Client: The target is a TonB C-terminal domain-containing protein from Bacteroidota, and the binder is an 83-residue minibinder.

Target sequence: MIVTILIFGKNLSLAQEKEIDRRYKGKEIEFRRFLAQNLKYPVLSQVNGSVGYSISSITITPQGEILDISIINPIDNSIDEDIKRVIKMTGNNWNVSDSLSTNQTFYIQIAYTIAMRGKVSNEINSPVKNGYNFIEPIILTAKTGDKNSLPVSNEYLRMKCDEFFKNENYEEALKCVNELIKRNPFDKKLYQLRISINKRLERKDVLKMQNFIPGVTLDELIN

Starting binder: MSKDDVTAEVEIDDDGNLWIEADADNGDYMAVVIDTDGNITLKSINKDASAIDLDDLGLDPDDEVDDDAIESVEDFLIDELAR

Folding the sequences together gives this model.
Amino acid sequence: MIVTILIFGKNLSLAQEKEIDRRYKGKEIEFRRFLAQNLKYPVLSQVNGSVGYSISSITITPQGEILDISIINPIDNSIDEDIKRVIKMTGNNWNVSDSLSTNQTFYIQIAYTIAMRGKVSNEINSPVKNGYNFIEPIILTAKTGDKNSLPVSNEYLRMKCDEFFKNENYEEALKCVNELIKRNPFDKKLYQLRISINKRLERKDVLKMQNFIPGVTLDELIN
Amino acid sequence: MSKDDVTAEVEIDDDGNLWIEADADNGDYMAVVIDTDGNITLKSINKDASAIDLDDLGLDPDDEVDDDAIESVEDFLIDELAR
Repeated sequence: MIVTILIFGKNLSLAQEKEIDRRYKGKEIEFRRFLAQNLKYPVLSQVNGSVGYSISSITITPQGEILDISIINPIDNSIDEDIKRVIKMTGNNWNVSDSLSTNQTFYIQIAYTIAMRGKVSNEINSPVKNGYNFIEPIILTAKTGDKNSLPVSNEYLRMKCDEFFKNENYEEALKCVNELIKRNPFDKKLYQLRISINKRLERKDVLKMQNFIPGVTLDELIN
Repeated sequence: MSKDDVTAEVEIDDDGNLWIEADADNGDYMAVVIDTDGNITLKSINKDASAIDLDDLGLDPDDEVDDDAIESVEDFLIDELAR
């Protein structure tokens, strides 16, 4: 294992260059470090037990300019605004080179978790790689001494969602599945469940209501 | 990785928040941030900090942070990044 990793790691460094390493001054690790050093877990979000697996995107021109910043999997307004603030702060850190000819989009993953005295959130997901430029995740963990700030478990949310759905309480089922999607945006079954709930609510354009996650929901809509 | 390849720092930012940070030569990073209200946030790159029990290091949201606790956090972060 260790010898294999070292051999492939050297070969990858010499033969394959990540697009983020071409575009960002200091490569992926400095991009992630910049984000980690500037991201905040807003106090209101901590008090309200707001958690999730944020996915955002940044699009960079060949001239090193930020063309677009988007929140793909939102958590709450305070968290999402802080993410956009920090991504904008990267503005002078993008490489400019005559060899760069295309716009590139990078997907930024930030896990927001809350723990009390050693309890652990296990919502770290592996993204599906279909040619998309995913940045390895950053983890923010707020520690709380107040059990009322601790969010309910995914298991509890799944149980309540099923109960509400069975009892035809579709608005409450929707709240549960939306929370589950915040915490696990890569689980295709959650999006299928949300579509089913919204159809029971007789809503139009239910496919347009999905988060368009690269390698998950976005590819299904295109195909 | 040797513990000599990890540097720990303590800083107070412009908002008055206490940052206890560790940087490894390979670019790994961990931080404990304590705001002016005593709220504690852990940040990590390449390491899973969510399993850390700060009670063992004297960091409790209900307690003031003293110099012994800061030193214990620095030592822990160095050890964690060197692992």

What does the site look like?

Consultant: Binder strand 40–44 pairs through its backbone with target I139, T141 and K143. Alongside, a target helix presents R32, R33, A36 and Q37 to binder D23, Y29 and I45, among others. All structures and outcomes here are model predictions, so experiments might show different effects on binding.

Client: Rate K43D/N46D: helps, hurts, or neutral?

Consultant: It is predicted to hurt badly. Binder K43 hydrogen-bonds to the backbone of target A36 and L39 and rests against L140, while binder N46 hydrogen-bonds to target R32. The variant has no reliable docked position. Aspartate is short and cannot donate bonds to backbone carbonyls as lysine does, a plausible cause, though N46D may contribute.

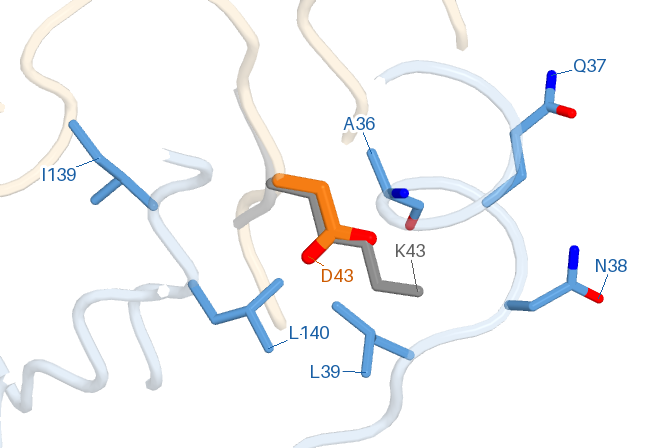
K43D near target A36, L39 and L140, with the old side chain gray, the new one orange and target residues blue. Only one of the repeated predictions is pictured each time, with dashes for its possible hydrogen bonds; the description keeps to bonds found in a majority of the models.

Client: Does the G27Y/L42I/D48Y variant lose affinity for the target?

Consultant: No, it gains predicted affinity and becomes the current lead. Binder D48 only grazes target I139, whereas Y48 lies against target A111, T113, E123, I124 and I139 and hydrogen-bonds to the I124 backbone. Tyrosine offers that partly nonpolar patch both a ring and a hydroxyl. Binder Y27 also meets target I29, and binder I42 keeps the backbone bond to target T141 but drops the K143 contact. No single mutation can take the credit.

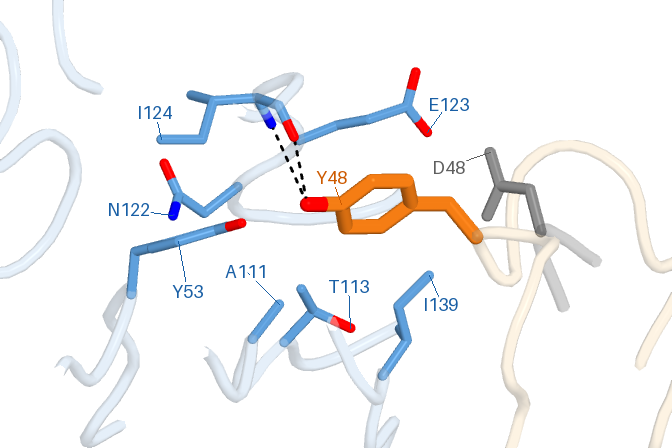
D48Y among target A111, T113, E123, I124 and I139.

Client: Does Y27H/T41Y/K43E weaken binding?

Consultant: Yes, severely, by prediction. No dependable complex emerges. The mutations replace the binder tyrosine touching target I29, enlarge the lightly engaged binder T41, and put another acid where binder K43 bonds to the target backbone. I suspect the charge reversal, but it is not isolated.

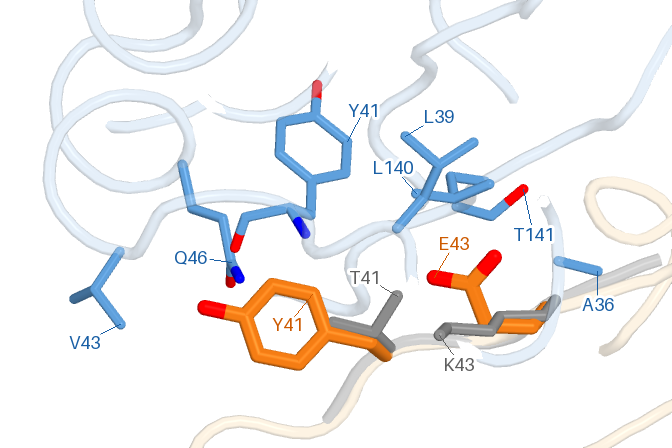
K43E and T41Y laid onto the earlier design's pose, near target A36, L39, Y41 and Q46.

Client: Is the I45V version a better binder than the current lead?

Consultant: No, it is predicted to be poorer. Valine still touches target R32 but loses isoleucine's backbone hydrogen bond to it, and binder Y48 comes away from target A111, T113 and E123. Isoleucine's extra carbon may help seat the loop carrying Y48.

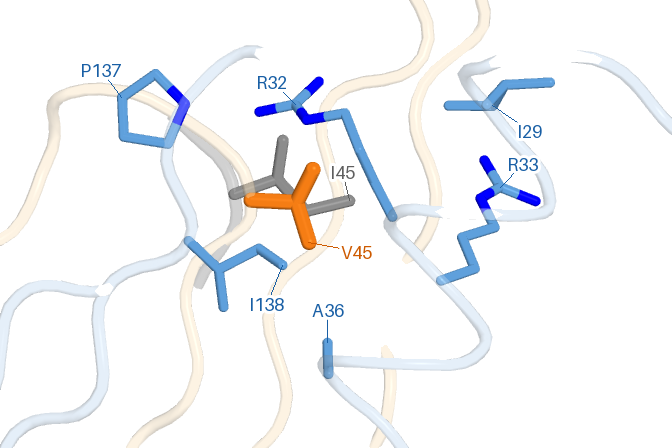
I45V beside target R32, A36 and I138.

Client: Statement: T41W/A49S/S50Y would impair recognition of the target. True?

Consultant: True, predicted recognition is greatly impaired. Binder W41 gains contact with target Q46, but binder position 49 leaves target T141 and binder position 50 loses its hydrogen bond to target E123. Binder Y48 sheds three contacts too. A more polar residue and a bulkier one may together unsettle this loop.

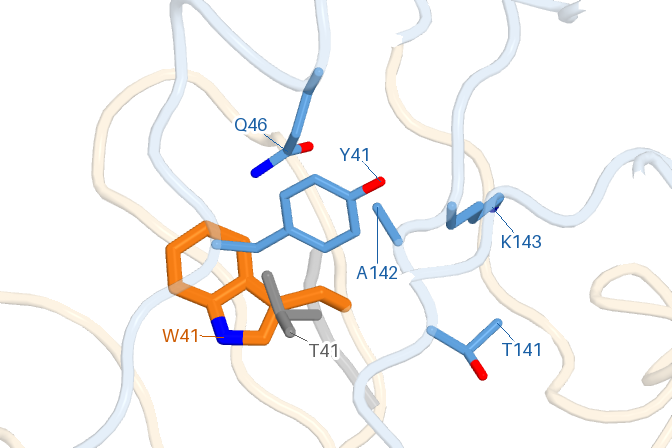
T41W near target Y41, Q46 and T141.

Client: Would the E21T/Y29R/D35N variant bind less well than the current lead?

Consultant: Yes, far less well in the model. Binder Y29 rests on target A36, whereas arginine merely brushes target R33 and Q37. Binder positions 21 and 35 lose only faint contacts. Trading a ring for a positive charge near target R33 could be costly, although the three effects cannot be separated.

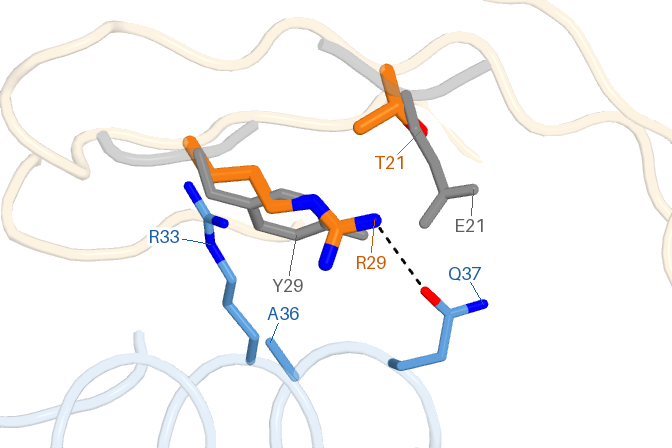
Y29R and E21T facing target R33, A36 and Q37.

Client: Rate W19Y: helps, hurts, or neutral?

Consultant: It helps in the prediction and is carried forward. Binder W19 leans on target Q37, while the smaller tyrosine just skims target K40. Binder K43 gains a hydrogen bond to the target Q37 backbone, and the backbones of binder A49 and S50 bond to target E123. Removing bulk may let the binder settle better.

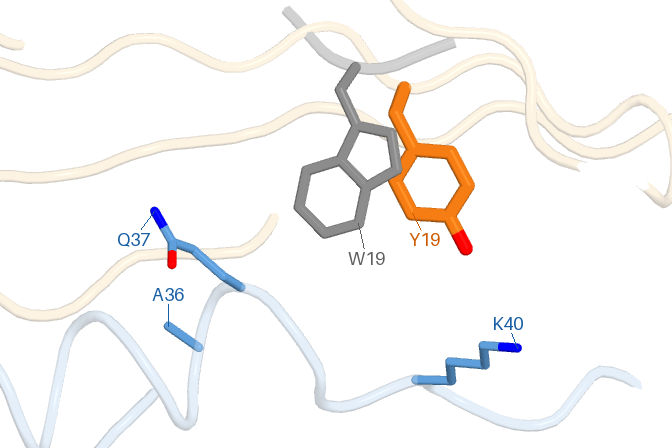
W19Y near target A36, Q37 and K40.

Client: Does the D23Y/Y29E variant lose affinity for the target?

Consultant: Yes, much of the predicted affinity is lost. Binder D23 gives up its salt bridge to target R33. Binder E29 forms a replacement, but lacks the tyrosine's contacts with target A36 and Q37. The helix seems better served by an acid at binder position 23 and a ring at 29.

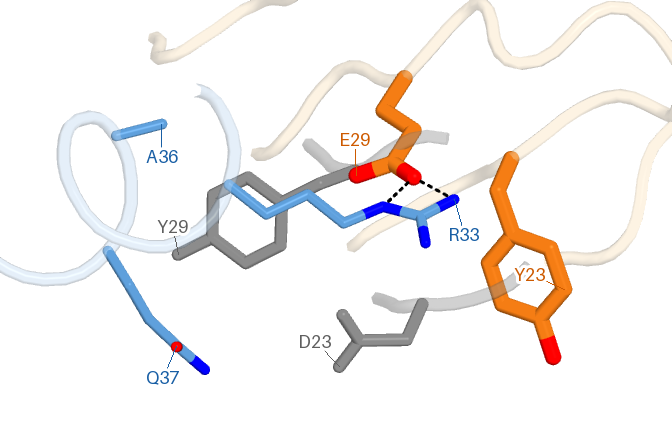
Y29E and D23Y opposite target R33, A36 and Q37.

Client: Does I42L/N46L/A49G weaken binding?

Consultant: Yes, the model has it much weaker. The binder shifts, position 42 loses its backbone bond to target T141, and L46 hardly reaches target I139. Binder G49 loses alanine's contacts with target V120, T141 and E123. Leucine at 42 pairs with the target strand in the starting design, so it is unlikely to be the whole explanation.

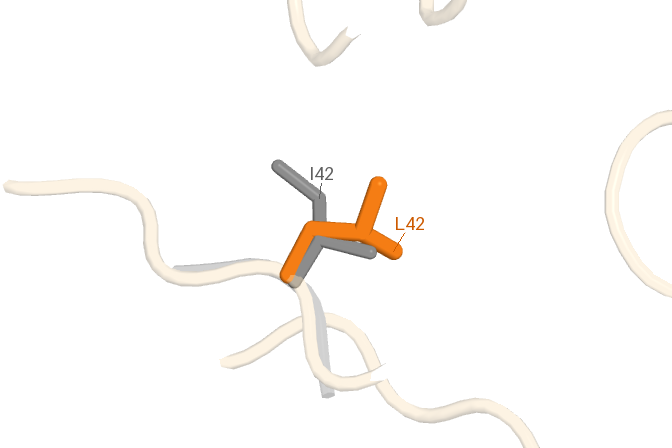
I42L with the old binder laid onto the new pose, and no target residue close enough to draw.

Client: Is the version with A49G alone a better binder than the current lead?

Consultant: No, its predicted binding is poorer. Glycine makes a backbone bond to target K143 in place of alanine's contacts with target V120, T141 and E123. Binder Y48 and S50 lose their hydrogen bonds to target I124 and E123. Other new contacts with target K143 do not compensate. Alanine's methyl probably both fills a small space and restrains the loop.

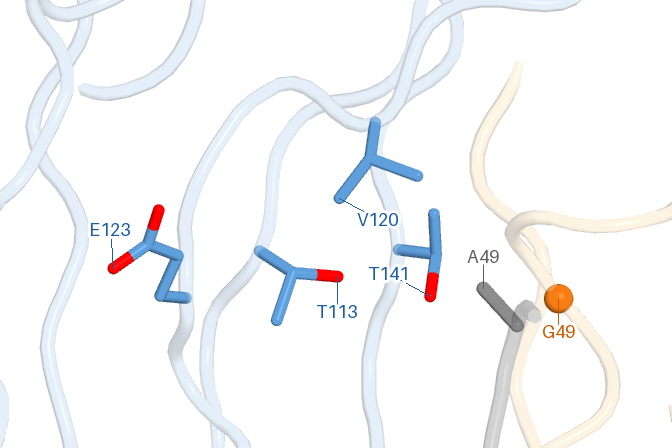
A49G near target V120, E123 and T141.

Client: Statement: I45T would impair recognition of the target. True?

Consultant: True, recognition is expected to suffer. Threonine keeps both the packing and the backbone bond with target R32, yet binder Y48 loses target E123, I124 and I139. As with valine, a smaller side chain here seems to loosen the neighboring loop.

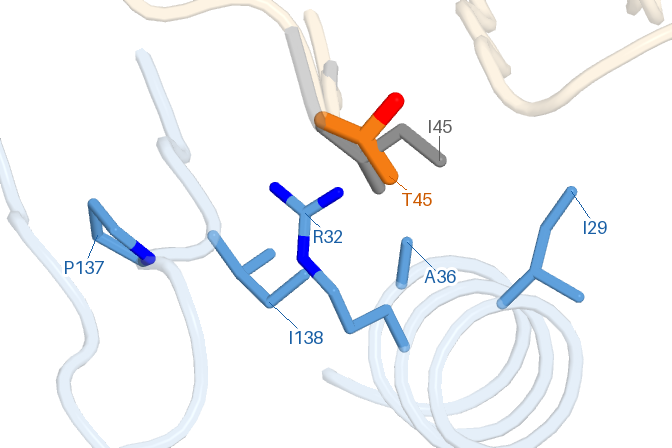
I45T beside target R32, A36 and I138.

Client: Would the N26Y/Y27Q variant bind less well than the current lead?

Consultant: No, it is predicted to bind better and takes over as the current lead. Binder position 26 makes no lasting contact either way, and Q27 touches target I29 less than tyrosine does. Farther off, binder D60 gains a salt bridge to target K143, and binder P61 meets target T144. The local contacts do not explain the improvement.

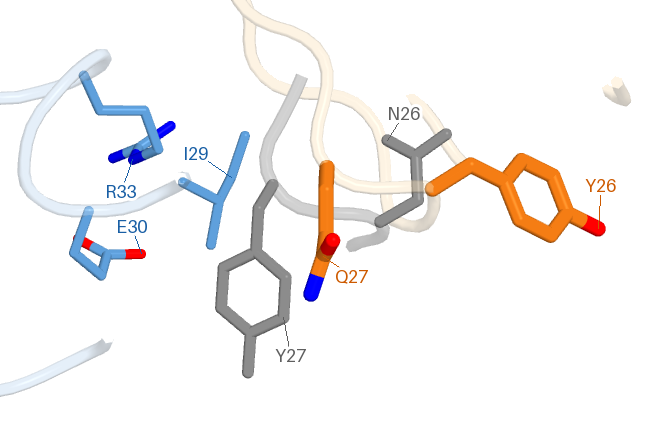
Y27Q and N26Y near target I29, E30 and R33.

Client: Rate L57F: helps, hurts, or neutral?

Consultant: It hurts the predicted binding greatly. Binder L57 only grazes target K143, and phenylalanine has no stable contact. Binder A49 and S50 lose their backbone bonds to target E123, and A49 leaves target V120. The ring may disturb the binder's own packing, but that is an inference.

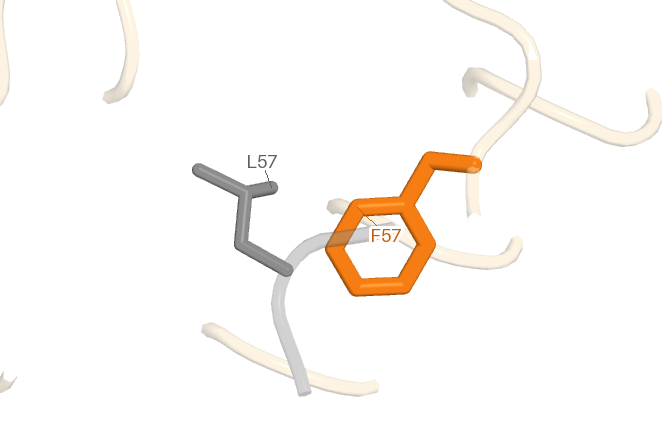
L57F with the old binder laid onto the new pose, and no target residue within drawing range.

Client: Does the T41V/K43L/S44H variant lose affinity for the target?

Consultant: Yes, the predicted loss is large, with no trustworthy binding mode left. Valine lacks the hydroxyl of binder T41, which bonds to target Q46. Leucine cannot make binder K43's bonds to the backbone of target A36, Q37 and L39. Histidine adds bulk where binder S44 pairs with target I139. Any of these could matter.

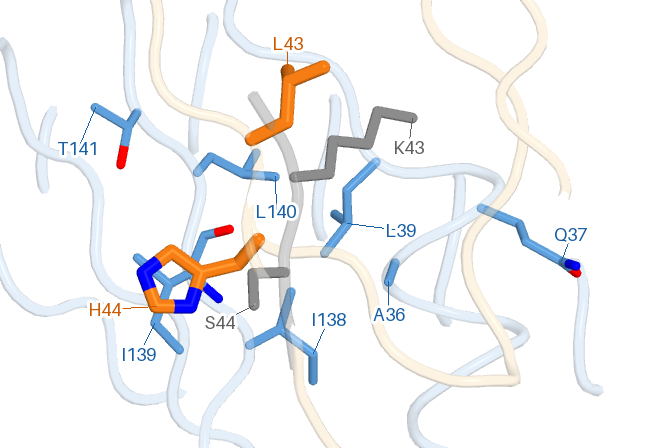
S44H and K43L laid onto the earlier design's pose, near target A36, L39, I139 and L140.

Client: Does Y29F/A49G/L57N weaken binding?

Consultant: Yes, sharply, in the model. Binder F29 keeps the ring contacts with target A36 and Q37, but binder G49 and N57 hold nothing consistently, the binder moves, and its Y48 loses target T113 and E123. A49G is unfavorable alone, so it probably contributes.

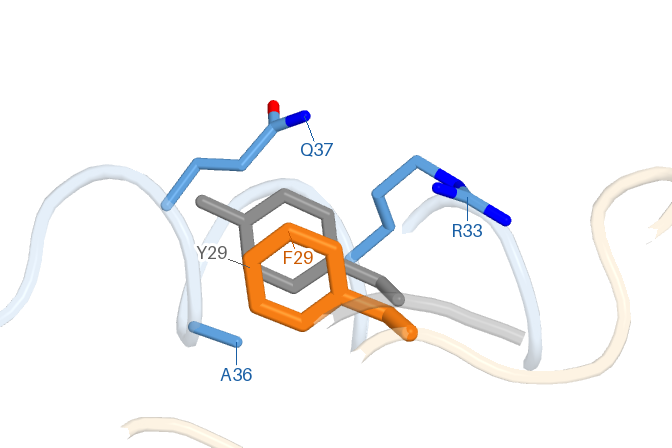
Y29F against target R33, A36 and Q37.

Client: Is the Q27G/I45S/L59F version a better binder than the current lead?

Consultant: No, it is predicted to be far poorer. Binder G27 remains marginal and S45 keeps its contacts with target R32, but F59 loses leucine's backbone bond to target K143. Binder Y48 and A49 lose contacts, despite a new salt bridge between binder D28 and target R32. This fits the earlier cost of shrinking I45, without isolating it.

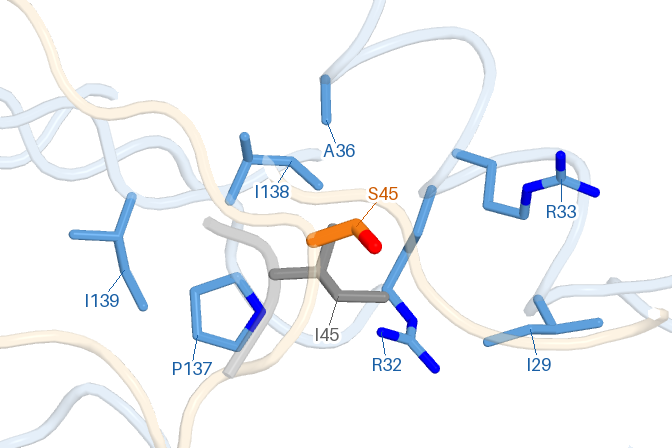
I45S beside target R32, A36 and I138.

Client: Statement: D15T/A49Y would impair recognition of the target. True?

Consultant: True, the predicted impairment is large. Binder position 15 loses only a faint touch on target K40. Binder Y49 keeps none of alanine's contacts with target V120, T141 and E123, and its neighbors Y48 and S50 lose hydrogen bonds. Tyrosine is probably too big for that space.

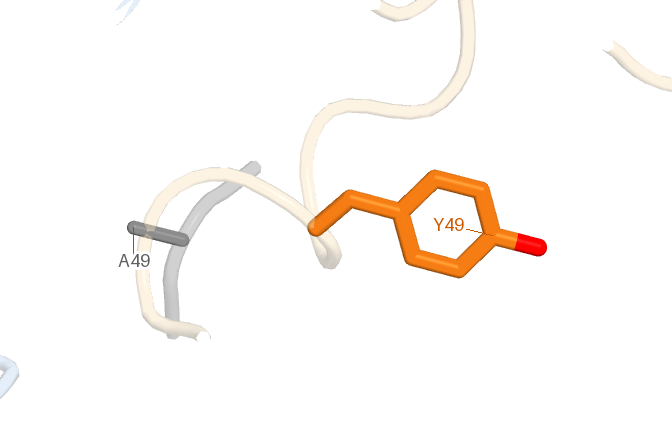
A49Y with the old binder laid onto the new pose, and no target residue near enough to show.

Client: Which design comes out best overall?

Consultant: The one carrying W19Y/N26Y/G27Q/L42I/D48Y. It is predicted to bind far better than the start, and its interface is modelled with confidence.

Final binder: MSKDDVTAEVEIDDDGNLYIEADADYQDYMAVVIDTDGNITIKSINKYASAIDLDDLGLDPDDEVDDDAIESVEDFLIDELAR

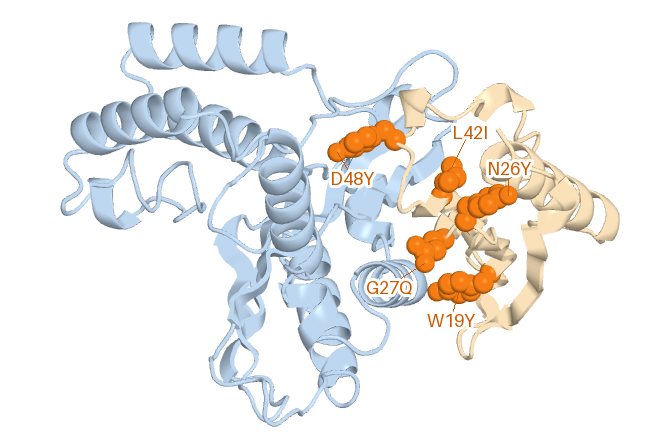
The final complex, with the target pale blue, the binder pale orange and side chains that differ from the start as orange spheres.

Client: What does this target want from a binder?

Consultant: The predictions favor a strand whose positions 40, 42 and 44 pair with target K143, T141 and I139. On it, binder T41 offers a hydroxyl to target Q46, and binder K43 offers a long hydrogen-bond donor to the backbone of target A36, Q37 and L39. Every variant replacing that lysine loses a reliable pose, though each carries other mutations.

In the following loop, they favor isoleucine at 45 against target R32, tyrosine at 48 across target A111, T113 and I139, alanine at 49 against target V120 and T141, and serine at 50 bonding to target E123. Facing the target helix, they favor an acid at binder position 23 for R33, a ring at 29 for A36 and Q37, and tyrosine over tryptophan at 19. Binder D60 adds salt bridges to target R117 and K143.

The predictions argue against shrinking binder I45, replacing A49 or putting phenylalanine at 57, and more tentatively against charges at 29 or bulky rings at 41. Many of the losses also loosen binder loop 48–50, even from a distance, so its contacts are worth checking after any mutation.